A tyrosine on a β-strand stands out in this binding site, with leucines on one side and a lysine-bearing loop on the other. It belongs to the target, a DNA ligase from an Actinomycetes bacterium, possibly a single domain of the enzyme. The binder is an antibody Fv. All structures and binding effects here are computed predictions, and none has been measured.

Target: MTEDKPAHEGEQLFTGLTFVLTGTLVDMTRADATALIEALGGKVSGSVSKKTSYVVAGAEAGSKLEKARQLGVAILTEDQFKELAKK

Starting Fv: VH: QVQLVQSGAEVKKPGASVKVSCKASGYSVIFYKISWVRQAPGQGIEWMGWIEPFNGQTNYAQKVQGRVTMTTDRSTSTAYMDLRSLRSDDTAVYYCARDLLITDPSLEDLYGLAVWGQGTTVTVSS VL: DVVMTQSPLSLPVTLGQPASISCRSSQSVLADDGDNYLNWFQQRPGQSPRRLIYKASNRSSGVPDRFSGSGSGTDFTLKISRVEAEDVGFYYCMQDLYATPTFGGGTKVEIK

Computed backbone of the complex, before any changes:
Amino acid sequence: MTEDKPAHEGEQLFTGLTFVLTGTLVDMTRADATALIEALGGKVSGSVSKKTSYVVAGAEAGSKLEKARQLGVAILTEDQFKELAKK
Amino acid sequence: QVQLVQSGAEVKKPGASVKVSCKASGYSVIFYKISWVRQAPGQGIEWMGWIEPFNGQTNYAQKVQGRVTMTTDRSTSTAYMDLRSLRSDDTAVYYCARDLLITDPSLEDLYGLAVWGQGTTVTVSS
Amino acid sequence: DVVMTQSPLSLPVTLGQPASISCRSSQSVLADDGDNYLNWFQQRPGQSPRRLIYKASNRSSGVPDRFSGSGSGTDFTLKISRVEAEDVGFYYCMQDLYATPTFGGGTKVEIK
Repeated sequence: MTEDKPAHEGEQLFTGLTFVLTGTLVDMTRADATALIEALGGKVSGSVSKKTSYVVAGAEAGSKLEKARQLGVAILTEDQFKELAKK
Repeated sequence: QVQLVQSGAEVKKPGASVKVSCKASGYSVIFYKISWVRQAPGQGIEWMGWIEPFNGQTNYAQKVQGRVTMTTDRSTSTAYMDLRSLRSDDTAVYYCARDLLITDPSLEDLYGLAVWGQGTTVTVSS
Repeated sequence: DVVMTQSPLSLPVTLGQPASISCRSSQSVLADDGDNYLNWFQQRPGQSPRRLIYKASNRSSGVPDRFSGSGSGTDFTLKISRVEAEDVGFYYCMQDLYATPTFGGGTKVEIK
């Protein structure tokens, strides 16, 4: 085994994480959430895959939420996402 | 160096509970899920569930749904698996194994339960 | 749940000879991203499982090149080109594409 810890040494909080946003968020737009994720070093993808780190699910989340359940991708509420973004 | 170190062997009577710990070192636990699997003597490997350590989300195998609780303590980097209402067919070696959340091409060899604990033997007998 | 079927269940081999283990899944484990989420594990007597192969054909770090994996979709093969004494033990395939990872029943490799 050659891997050790992921690089996290004062780097951005979401480095290495891929998010999918689905549904309608209450406290921010999806554009705001995307900007926040990217400012913290993360990536936003338009579709859910096995390589997705988190799906952030707002109100009326549809087929992306079902895909996350099918593939076992972790699902965050908007509040849980905000808590994750605080460090 | 990444390690998962589990608690010691347990002998239990039917109807009791067991709580196995899995202490992680050498990585940030917030970006990984912990899976639990078990292997009865002379048998194959059965997945029991995973826990996501940030929000505590779990996914349990149907066979143990209702009898298992998985938790984490981020302050000690420790995951726990609590199995209740033990039966003799719960006798097994229990393993924790790490599952990667990070999308990083340089870490592709960390997917698929690449890092395992040493195992914890749980014996359920009257 | 995806059923993983291994064959053979017992594989007696002569030292230095090749060995081949088959794994078939009841559903395709080829994901939309083009990867097959199929892993192979070795479990030596008294030890934790050790991953040999990930994503069908990639050797894990530290795994000798006599181990190779192949296949796609529903049919997969683990090969040992020249069996050594230390290769004795059980071998398991596992899919982790879907929410519930599932293992094959295992193949016992032993020296005859």

Numbering runs sequentially along each chain rather than following an antibody scheme. Binder residues are marked VH or VL, and each trial is compared with the parent sequence, the best design so far.

Trial 1 pairs VL D33G with VL Y37Q in CDR-L1, and the binder ends up with far worse predicted binding. In the parent sequence, VL Y37 rests against target K50 and VL D33 grazes target K51. An aromatic ring and an acid plausibly suit these lysines, but the variant cannot be placed reliably on the target, so its contacts are unknown.

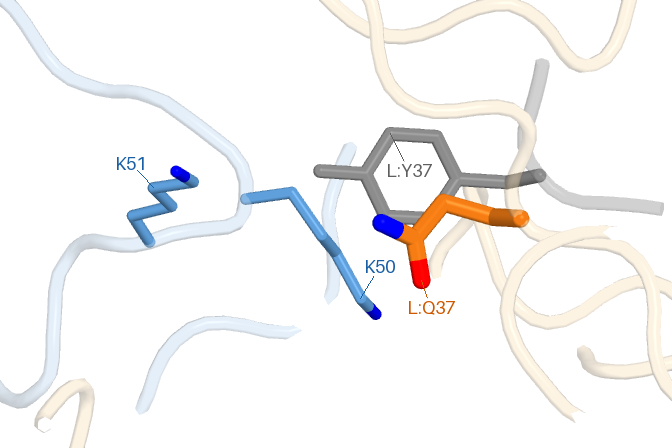
VL Y37Q near target K50 and K51, with the old side chain gray, the new one orange and target residues blue. Only one of the repeated predictions is pictured each time, with dashes for its possible hydrogen bonds; the description keeps to bonds found in a majority of the models.

What VH N55Q and VH G112A do to predicted binding in trial 2 is improve it. In CDR-H2, the longer amide at VH 55 moves from target Q80 to L84. VH 112, in CDR-H3, has no stable contact before or after, and VL L97 loses its backbone hydrogen bond to target K50. Extra reach may help, though neither mutation is tested alone. Both enter the parent sequence.

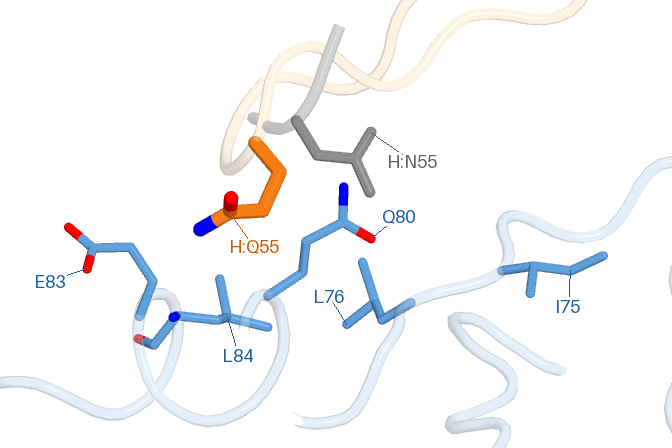
VH N55Q beside target L76, Q80 and L84.

In trial 3, modelled engagement of the target by the VH Q55E variant wanes. Glutamate trades packing against target L84 for a hydrogen bond to its backbone and a salt bridge with target K87. Elsewhere, VH I102 and L107 leave target P6. The new polar bonds may not repay those losses or the cost of placing an acid near target E83.

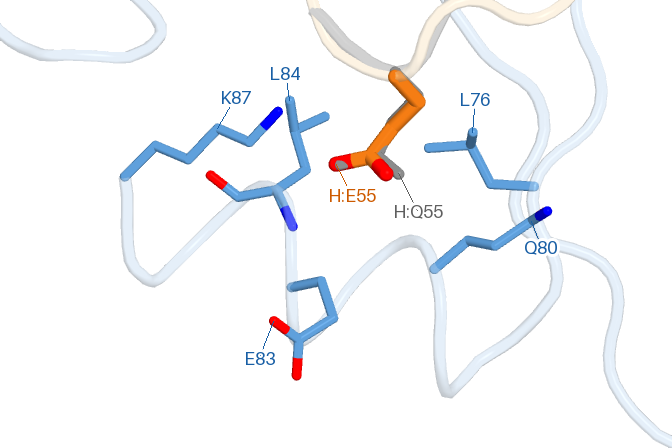
VH Q55E with target E83, L84 and K87.

As for VH F31Y with VH R98K, in trial 4, the binder is predicted to bind about as well as before. VH F31, in CDR-H1, lies against target P6, and VH R98 forms a salt bridge with target D4. Neither replacement holds a steady contact, which suggests these interactions contribute little. The parent sequence stays.

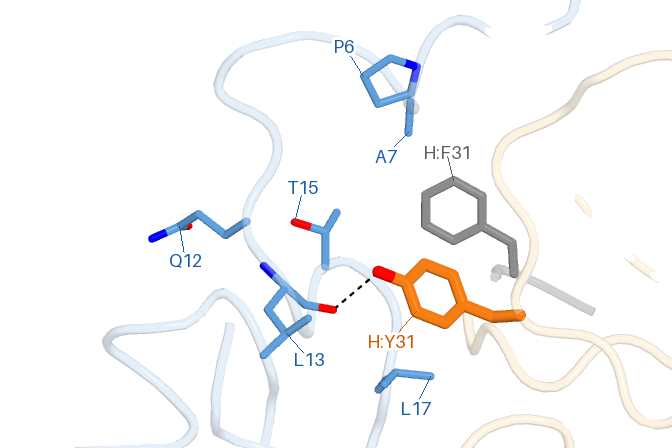
VH F31Y near target P6, L13 and L17.

Trial 5 combines VH L110F and VL Y37I, and their effect is to reduce predicted binding. In CDR-H3, phenylalanine only brushes target D4, where leucine packs. Isoleucine at VL 37 gives up target K50, perhaps because it lacks a flat face for the lysine's hydrocarbon stem. Either loss could be responsible.

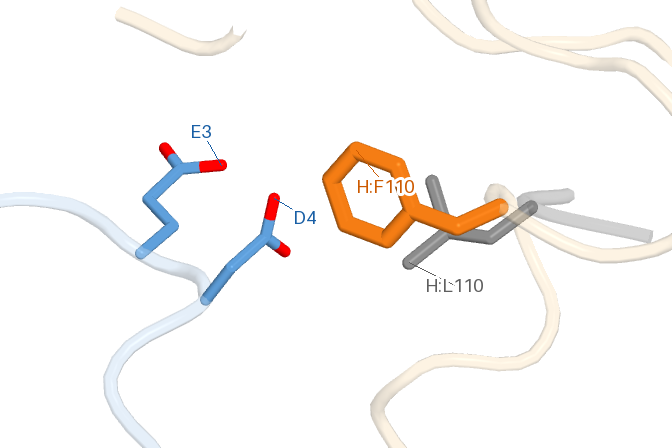
VH L110F beside target E3 and D4.

With VH L101M and VH L110A in trial 6, computed engagement weakens. Methionine keeps the CDR-H3 backbone hydrogen bond to target S53, but leans on target Y54 instead of L17 and S53. Alanine scarcely reaches target D4. The leucines may fill these spaces better, although their contributions cannot be separated.

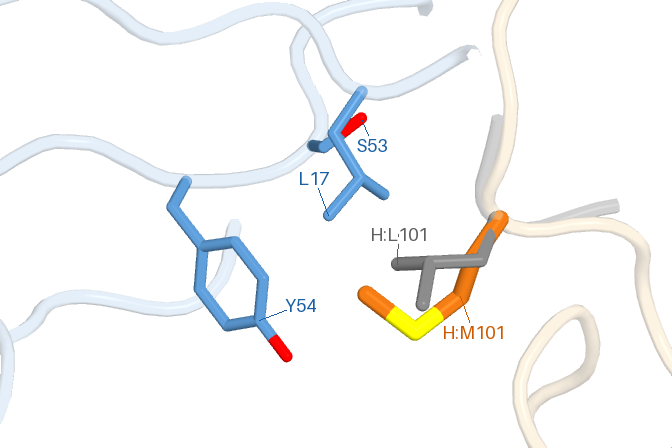
VH L101M among target L17, S53 and Y54.

As for trial 7, VH E52M with VL L97A, the binder ends up binding better in the prediction. In CDR-H2, VH 52 exchanges a hydrogen bond and packing with target Y54 for packing against target A74. In CDR-L3, VL 97 goes from resting on target L71 to skimming it and K50. The pose shifts, bringing VH F54 onto target L76 and E83, and VH F31 onto target L17. Removing a charge beside nonpolar surface may permit a better fit, but the smaller VL side chain could contribute too. Both mutations join the parent sequence.

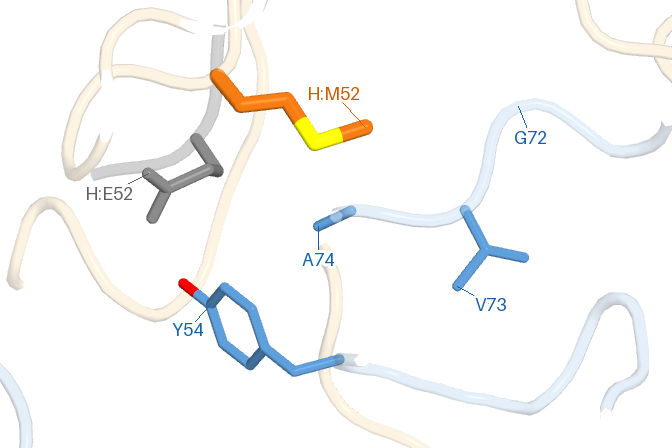
VH E52M near target Y54, G72 and A74.

What VH W50Y and VH F54I do in trial 8 is lower predicted binding. Both shrink CDR-H2 side chains. Tyrosine hardly meets target G72, where tryptophan sits. VH F54 spans target L76, E83, L84 and K87, whereas isoleucine retains only L84, and the salt bridge from framework VH R74 to target E83 disappears. Reduced coverage is a likely cause.

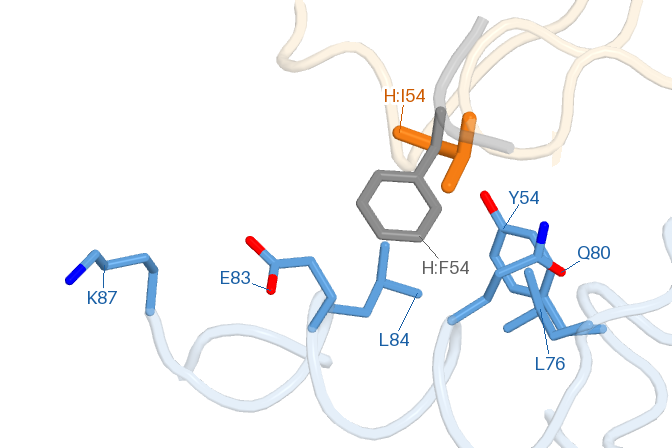
VH F54I with target L76, E83, L84 and K87.

Predicted engagement by the VH F54L variant, in trial 9, declines. Leucine keeps target L76 and L84 but misses E83 and K87, and VH Q55 slips off target L76. This mutation stands alone, so it points directly at VH 54: hydrophobicity seems insufficient without the breadth of a ring.

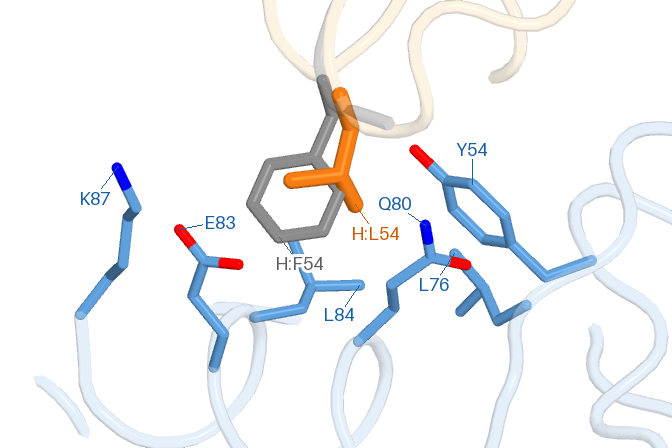
VH F54L with target L76, E83, L84 and K87.

Trial 10 brings VH Y27F and VH I30V to CDR-H1, and the binder ends up far weaker in the prediction. In the parent sequence, VH Y27 touches target A7, while VH I30 meets target L84 and hydrogen bonds through its backbone to target Y54. Neither replacement keeps a stable contact, and VH F31 and F54 lose packing too. Removing just a hydroxyl and a methylene apparently unseats the loop.

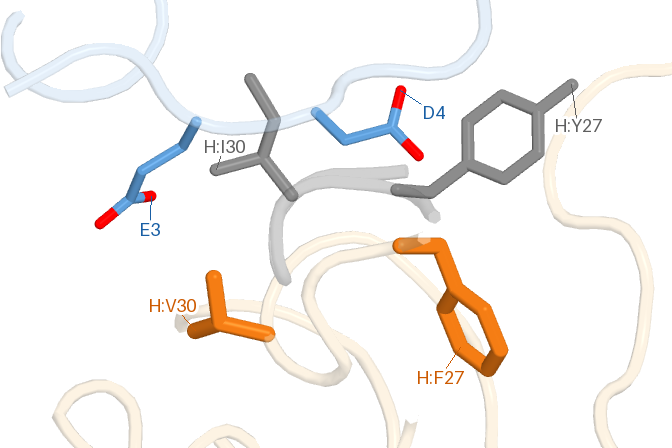
VH I30V and VH Y27F near target E3 and D4, with the old binder laid onto the new pose.

The effect of VH L101E with VL A97S, in trial 11, is to reduce computed binding. Glutamate loses both the packing against target Y54 and the backbone hydrogen bond to target S53. Serine, like alanine, only grazes target K50 and L71. That makes the charge at VH 101 the likelier cause, though it is not isolated.

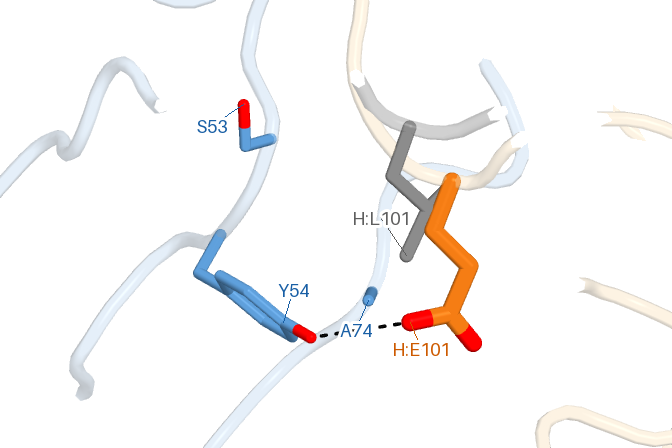
VH L101E near target S53, Y54 and A74.

In trial 12, modelled engagement by the VH S28P variant persists essentially unchanged. This CDR-H1 serine lightly touches target D4, while proline settles against target P6. The new contact brings no clear benefit, and the parent sequence keeps serine.

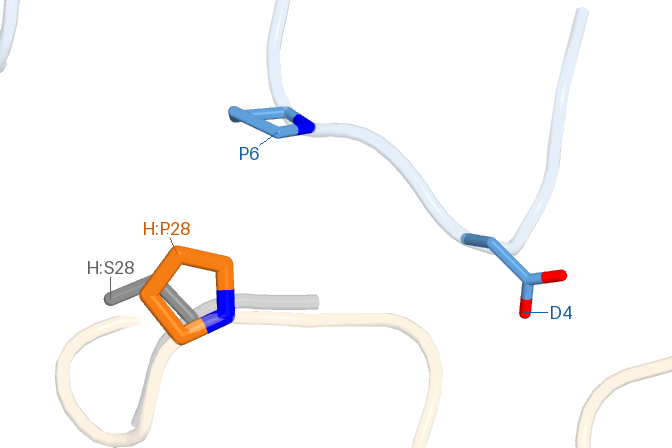
VH S28P beside target D4 and P6.

As for VH F31K, in trial 13, the binder ends up with better predicted binding. Phenylalanine lies against target K5 and L17. Lysine instead forms a salt bridge with target E11 and a hydrogen bond to the target T15 backbone, while VH I30 gains packing against target F14. A long, positive side chain seems to suit a loop offering an acid and backbone carbonyls. The mutation enters the parent sequence.

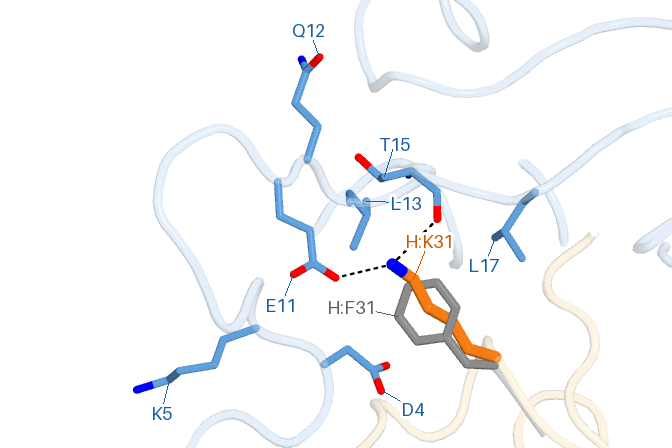
VH F31K with target K5, E11, T15 and L17.

What VH F54Y and VL A97L do to predicted binding in trial 14 is essentially nothing. Tyrosine keeps target L76 and L84, trades E83 for Q80, and hydrogen bonds to the Q80 and L84 backbones. The restored VL leucine packs against target K50 and bonds to it through its own backbone. However, VH R74 loses its salt bridge with target E83, so gains and losses may cancel. Neither mutation is kept.

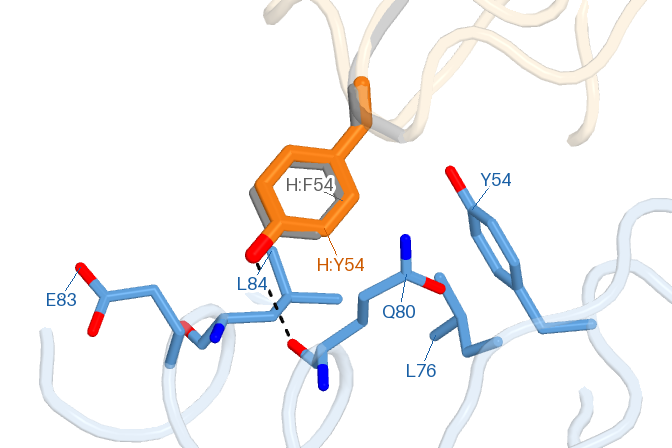
VH F54Y near target L76, Q80, E83 and L84.

With VH Q57T in trial 15, expected engagement wanes. The CDR-H2 glutamine hydrogen bonds to the backbone of target I75, which threonine is probably too short to reach. VH Q55 also loses its bond to that backbone, and VH W50 leaves target G72, suggesting that these neighbours support one another.

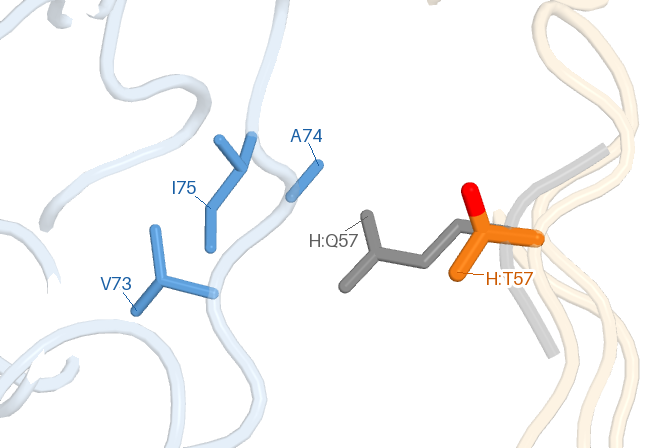
VH Q57T beside target V73, A74 and I75.

As for VH Q55N with VH L101M, in trial 16, predicted binding ends up far worse. Glutamine bonds to the target I75 backbone and lies against target L76, whereas asparagine merely brushes target L76 and Q80. Methionine preserves leucine's contacts with target S53 and Y54. The shorter amide is therefore the more visible defect, but VH L101M also features in trial 6 and may share the blame.

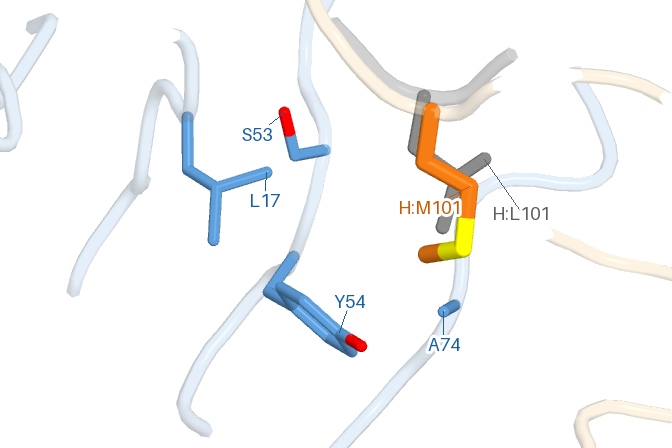
VH L101M with target L17, S53, Y54 and A74.

The best design is the parent sequence established in trial 13. It carries VH F31K, E52M, N55Q and G112A, plus VL L97A. It is predicted to bind far better than the starting Fv, and its interface is modelled with confidence.

Final Fv: VH: QVQLVQSGAEVKKPGASVKVSCKASGYSVIKYKISWVRQAPGQGIEWMGWIMPFQGQTNYAQKVQGRVTMTTDRSTSTAYMDLRSLRSDDTAVYYCARDLLITDPSLEDLYALAVWGQGTTVTVSS VL: DVVMTQSPLSLPVTLGQPASISCRSSQSVLADDGDNYLNWFQQRPGQSPRRLIYKASNRSSGVPDRFSGSGSGTDFTLKISRVEAEDVGFYYCMQDAYATPTFGGGTKVEIK

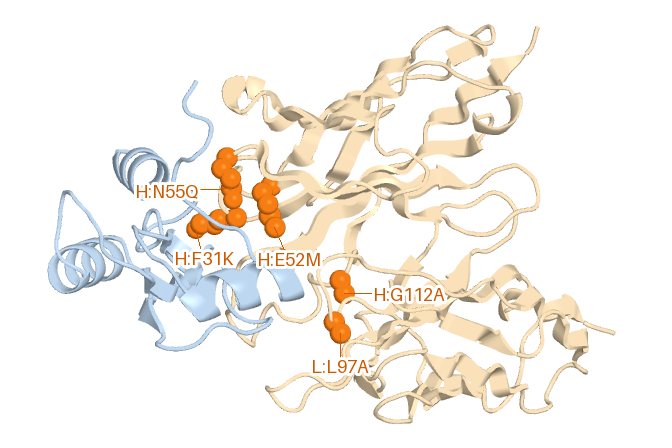
The whole final complex, with the target pale blue, the binder pale orange and side chains that differ from the start as orange spheres.

Against this target, the predictions favor nonpolar coverage around target Y54. That means isoleucine at VH 30 against target L13, F14, L17 and L84, an aromatic ring at VH 54 over target L76 and L84, and leucine at VH 101 on the tyrosine itself. VH W50 and M52 extend the coverage to target G72 and A74. Among these positions, only VH 54 is tested by a single mutation.

Around that patch, the predictions favor polar side chains with reach: lysine at VH 31 for target E11, and glutamines at VH 55 and 57 for the target I75 backbone. VH T103, never mutated, bonds to target G16 and T18. The target's lysines meet aspartates at VL 32, 33 and 35, which pair with K67 and K51, and a tyrosine at VL 37, which lies against K50.

The computed outcomes argue against acids at VH 55 or 101, shorter side chains at VH 55 or 57, and loss of the ring at VH 54 or VL 37. They also warn against trimming VH Y27 and I30 together, however conservative those mutations look.